Researcher: The target is SixA, a phosphohistidine phosphatase from Pseudomonas.

Target sequence: MRLWLLRHGQAGPYVHTGDHLRELTERGRQEALHAAGHLLGEELDAILVSPYVRAQQTADLVHGALGRAAALITLDGITPDDDPREALRVLAERRERNLLVVSHQPLLGALAGLLVHGHLQQPVVFNTATLALLEGEMPLAGLMDLRALHHPPSH

Starting nanobody sequence: EVQLVESGGGLVQPGGSLTLSCAASGFTFSLHIMAWYRQAPGKKRELVAGIDDDGVTGYMDSVKGRFTISRDNAKNSVYLQMNSLRAEDTAVYYCATGLWIGGIKEKVWGQGTLVTVSS

Modeller: All the structures and binding effects discussed here are computed predictions rather than measurements.

Researcher: Numbering each chain sequentially, what does Gly58His in the nanobody's CDR2 do?

Modeller: The predicted effect is negative. Gly58 makes slight contact with the target's Met138 and Leu140, and with histidine there is no reliable model of the complex. There may be too little room for a ring beside these hydrophobic residues.

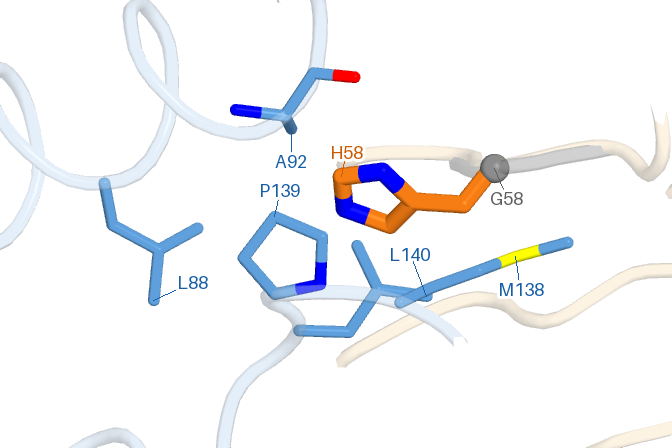
Gly58His is laid onto the parent's pose, with the old residue gray, the new one orange, and target residues including Met138, Pro139 and Leu140 blue. These views use one predicted model apiece and draw its polar contacts as dashes; the discussion ignores those that don't recur across predictions.

Researcher: What about Asp54Gly, also in CDR2?

Modeller: It ranks higher and becomes the parent sequence. Asp54 lies against the target's Arg85 and forms a salt bridge with its Arg89, whereas glycine only grazes both. Those lost contacts don't explain the gain, but glycine may let the loop turn with less strain.

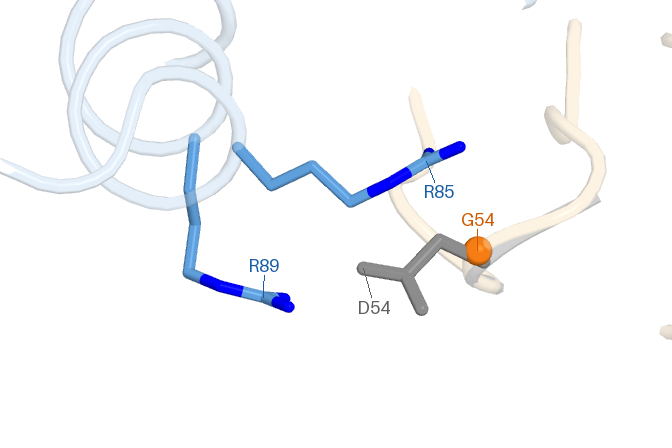
Asp54Gly is shown beside the target's Arg85 and Arg89.

Researcher: How do Gly50His and Asp52Leu fare together in that loop?

Modeller: The variant scores far below the parent sequence. Gly50 brushes the target's Leu140, while Asp52 rests against target Ala141 and hydrogen-bonds to its backbone. The variant cannot be placed with confidence. Histidine may crowd the interface, and a leucine side chain cannot make that bond, but their effects aren't separated.

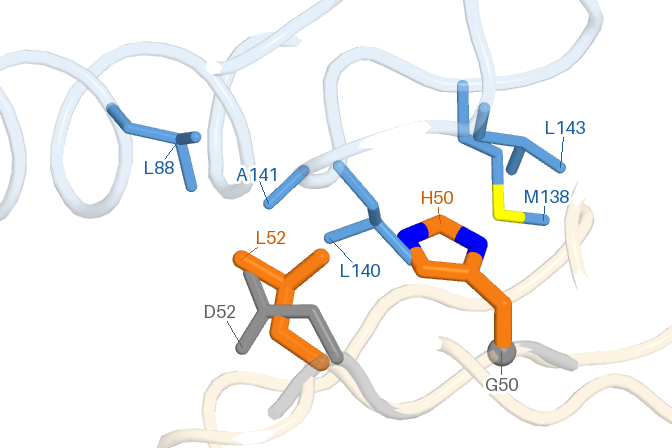
Gly50His and Asp52Leu are overlaid on the parent's pose near target residues Met138, Leu140 and Ala141.

Researcher: And Gly54Asp with Val56Ile, both in CDR2?

Modeller: This is expected to be a much weaker binder. The parent's Val56 nestles against the target's Leu88, Arg89 and Leu140, while the variant's contacts are uncertain. Restoring aspartate undoes the earlier gain, and the size of the drop suggests that the larger isoleucine adds a cost of its own.

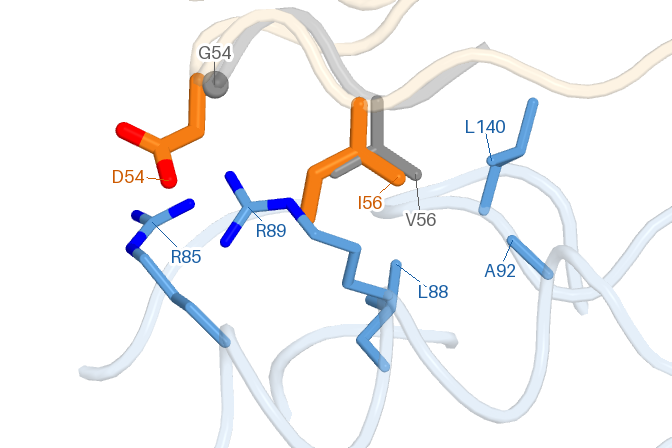
Gly54Asp and Val56Ile appear with target residues Arg85, Leu88, Arg89 and Leu140.

Researcher: What happens with Thr57Ser in CDR2 and Lys105Asn in CDR3?

Modeller: The pair is predicted to be strongly deleterious. Thr57 only skims the target's Ala92 and Leu140. Lys105, however, hydrogen-bonds to the target backbone at Val116, Gly142 and Met144 and forms a salt bridge with its Asp145. No dependable pose emerges for the variant. Short, neutral asparagine probably cannot sustain that network, though serine may contribute to the loss.

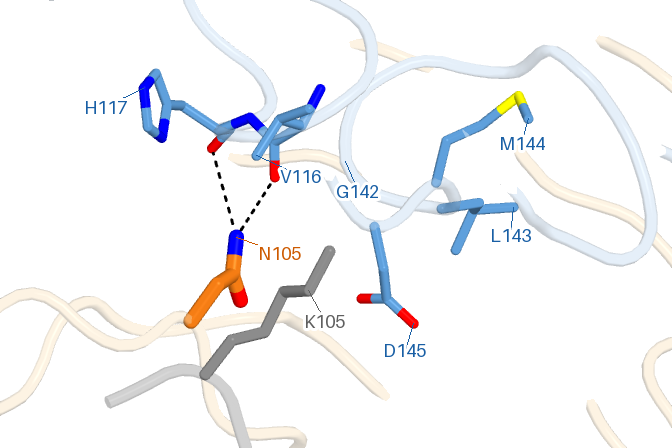
Lys105Asn is shown among target residues Val116, Gly142, Met144 and Asp145.

Researcher: What does Asp52Val do by itself?

Modeller: It ranks far lower than the parent sequence. The binding geometry becomes uncertain, and valine's side chain cannot replace aspartate's hydrogen bond to the backbone of target Ala141. Together with the leucine variant, this suggests that the position needs a polar group.

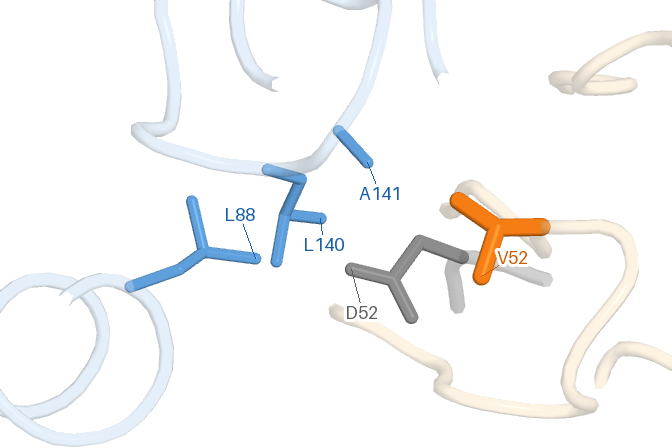
Asp52Val appears beside the target's Leu88, Leu140 and Ala141.

Researcher: How about Gly54Asp combined with Lys105Arg?

Modeller: The predicted effect is strongly negative, with no trustworthy model of the new contacts. Arginine keeps the positive charge, but its broad, flat end may not fit where lysine's compact amine meets the target backbone. The return of Asp54 presumably accounts for part of the drop.

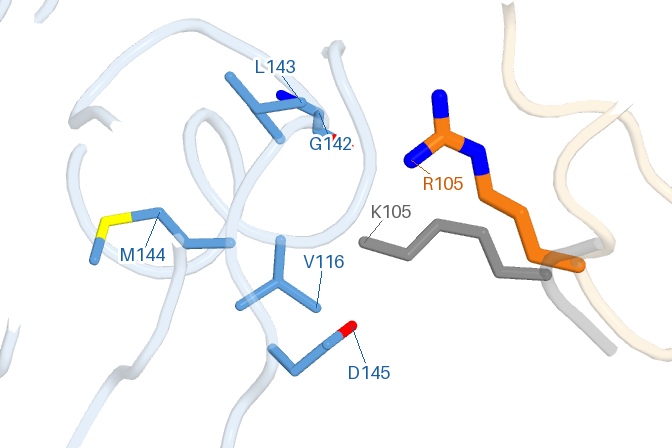
Lys105Arg is laid onto the parent's pose beside target residues Val116, Gly142, Met144 and Asp145.

Researcher: Where does Thr57Ile in CDR2 rank?

Modeller: It scores far above the parent sequence and is carried forward alongside Gly54. Threonine lightly contacts the target's Ala92 and Leu140, and isoleucine just grazes Leu140, so the contacts don't explain the gain. Isoleucine keeps threonine's branching near the backbone while being more hydrophobic, which may support the local conformation.

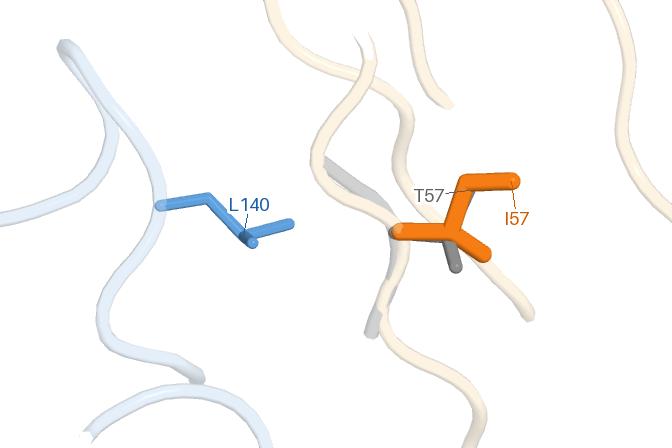
Thr57Ile is shown next to the target's Leu140.

Researcher: What about Ile33Thr in CDR1 with Gly50Tyr in CDR2?

Modeller: That variant is expected to be a far weaker binder. Ile33 sits against the target's Leu140 and Leu143, with the binder's Gly50 also near Leu140. The new arrangement is unresolved. Threonine brings a hydroxyl to a hydrophobic patch, and tyrosine, like histidine earlier, may be too bulky at position 50. Either could be responsible.

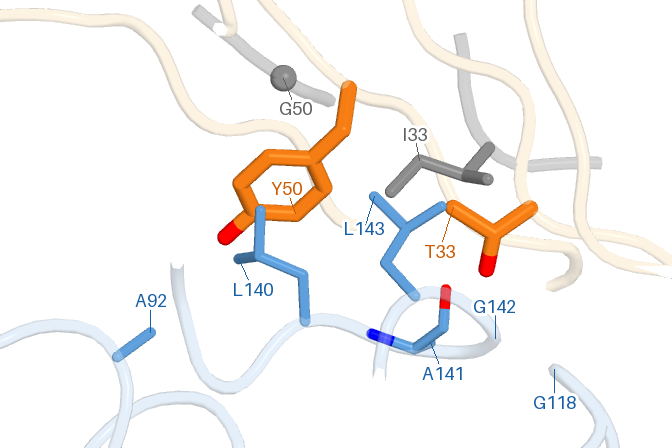
Ile33Thr and Gly50Tyr appear with target residues including Leu140, Ala141 and Leu143.

Researcher: How does Ile57Tyr compare?

Modeller: It ranks lower, so isoleucine stays. Tyrosine keeps the faint contact with target Leu140 and regains one with Ala92, much like threonine. This fits the idea that shape and hydrophobicity matter more here than reaching additional target residues.

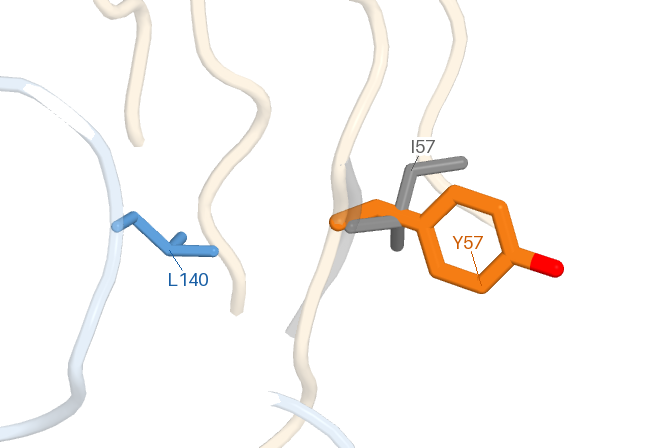
Ile57Tyr is shown beside the target's Leu140.

Researcher: And Gly54Pro?

Modeller: The substitution is predicted to be highly deleterious. Glycine has only glancing contact with the target's Arg85 and Arg89, yet with proline the complex cannot be modelled confidently. Proline restricts the backbone, so this loss and glycine's advantage over aspartate both suggest a turn that glycine adopts most easily.

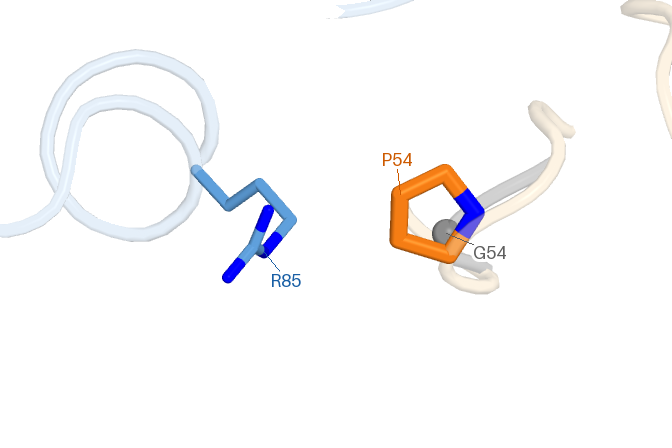
Gly54Pro appears near the target's Arg85.

Researcher: What is the effect of Tyr59Phe in CDR2?

Modeller: It scores below the parent sequence. Both rings make marginal contact with the target's Met138, so the contacts offer no explanation. The lost hydroxyl might matter for solvation or for the nanobody's own structure.

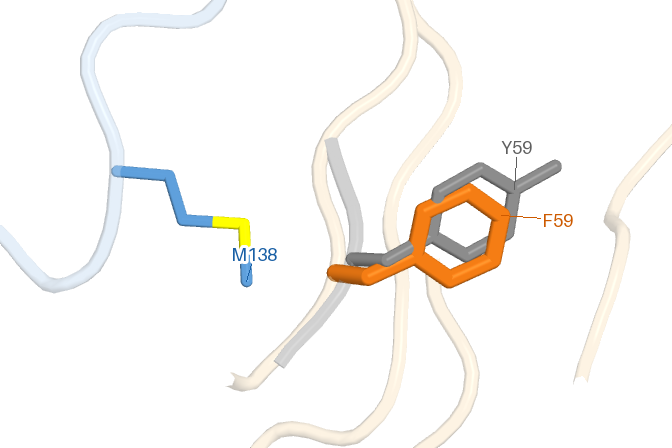
Tyr59Phe is shown with the target's Met138.

Researcher: How does Trp100Met in CDR3 fare?

Modeller: Its predicted effect is negative. Tryptophan leans on the target's His117, whereas methionine makes no consistent contact with the target. A broad, rigid ring probably covers that histidine better than a flexible chain does.

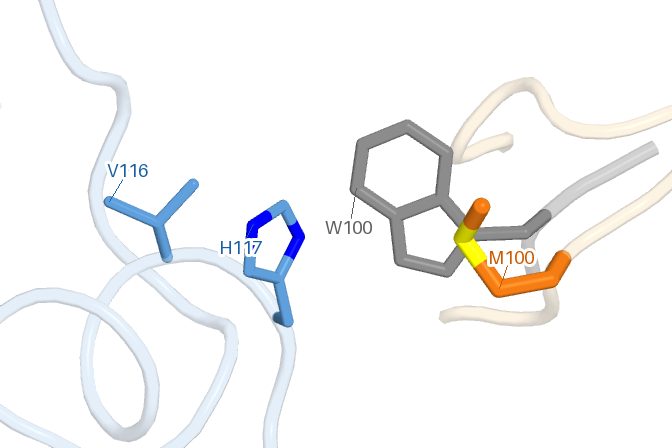
Trp100Met appears beside target residues Val116 and His117.

Researcher: What about Ile33Val in CDR1 with Gly98Val in CDR3?

Modeller: The variant ranks far higher and becomes the parent sequence. Val33 keeps isoleucine's contact with target Leu140 but loses the one with Leu143. Gly98 has no persistent target contact, while Val98 lightly meets the target's Gly142 and Leu143. The valines may share this hydrophobic surface more comfortably, although neither can be credited alone.

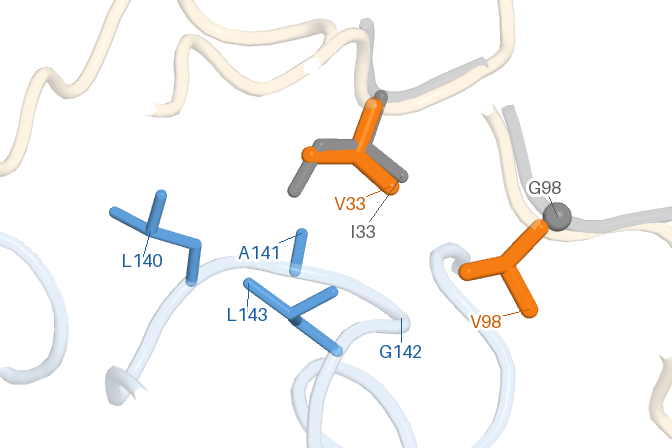
Ile33Val and Gly98Val are shown with target residues Leu140, Ala141, Gly142 and Leu143.

Researcher: And Val56Ile together with Val98Gly?

Modeller: They score far below the parent sequence. Ile56 meets the same target residues as valine, namely Leu88, Arg89 and Leu140, while Gly98 gives up the light contacts with target Gly142 and Leu143. A poorer fit at position 56, a looser CDR3, or both could explain the drop.

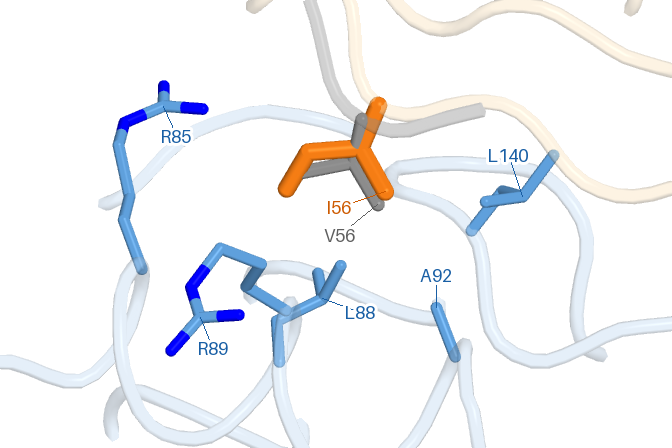
Val56Ile appears among target residues including Leu88, Arg89 and Leu140.

Researcher: Which variant ranks highest overall?

Modeller: The one carrying Ile33Val, Asp54Gly, Thr57Ile and Gly98Val. It is expected to be a much stronger binder than the starting nanobody, and its interface is modelled with confidence.

Its sequence: EVQLVESGGGLVQPGGSLTLSCAASGFTFSLHVMAWYRQAPGKKRELVAGIDDGGVIGYMDSVKGRFTISRDNAKNSVYLQMNSLRAEDTAVYYCATVLWIGGIKEKVWGQGTLVTVSS

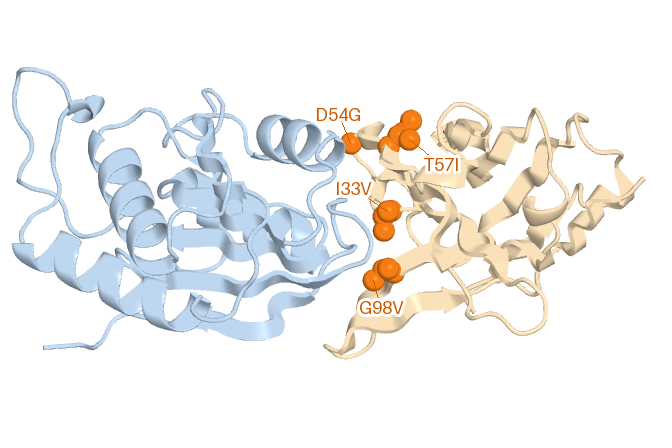
The whole final complex is shown with the target pale blue, the binder pale orange and the side chains that differ from the start as orange spheres.

Researcher: So what does this target want from a binder?

Modeller: The predictions favor compact hydrophobic side chains around the target's Leu140 loop, here the binder's Val33 and Val56, with Ile57 and Val98 at the margins. They also favor polar groups that reach the target backbone: Asp52 for Ala141, and Lys105 for Val116, Gly142 and Met144, with its charge paired to target Asp145. The binder's Trp100 supplies a ring against target His117.

Other modelled contacts are not probed by any substitution. The binder's Asp53, Asp61 and Lys107 form salt bridges with the target's Arg85, Arg95 and Glu137, respectively. In the framework, Tyr37 hydrogen-bonds to target Glu137, and Leu47 lies against that residue and Met138.

In the binder, the predictions favor keeping glycine at 50, 54 and 58 and tyrosine at 59. They argue against a hydrophobic residue at 52, proline at 54, tyrosine at 57, histidine at 58 and methionine at 100. Rings at 50, threonine at 33, isoleucine at 56 and replacements for Lys105 also look best avoided, though that evidence comes only from paired substitutions.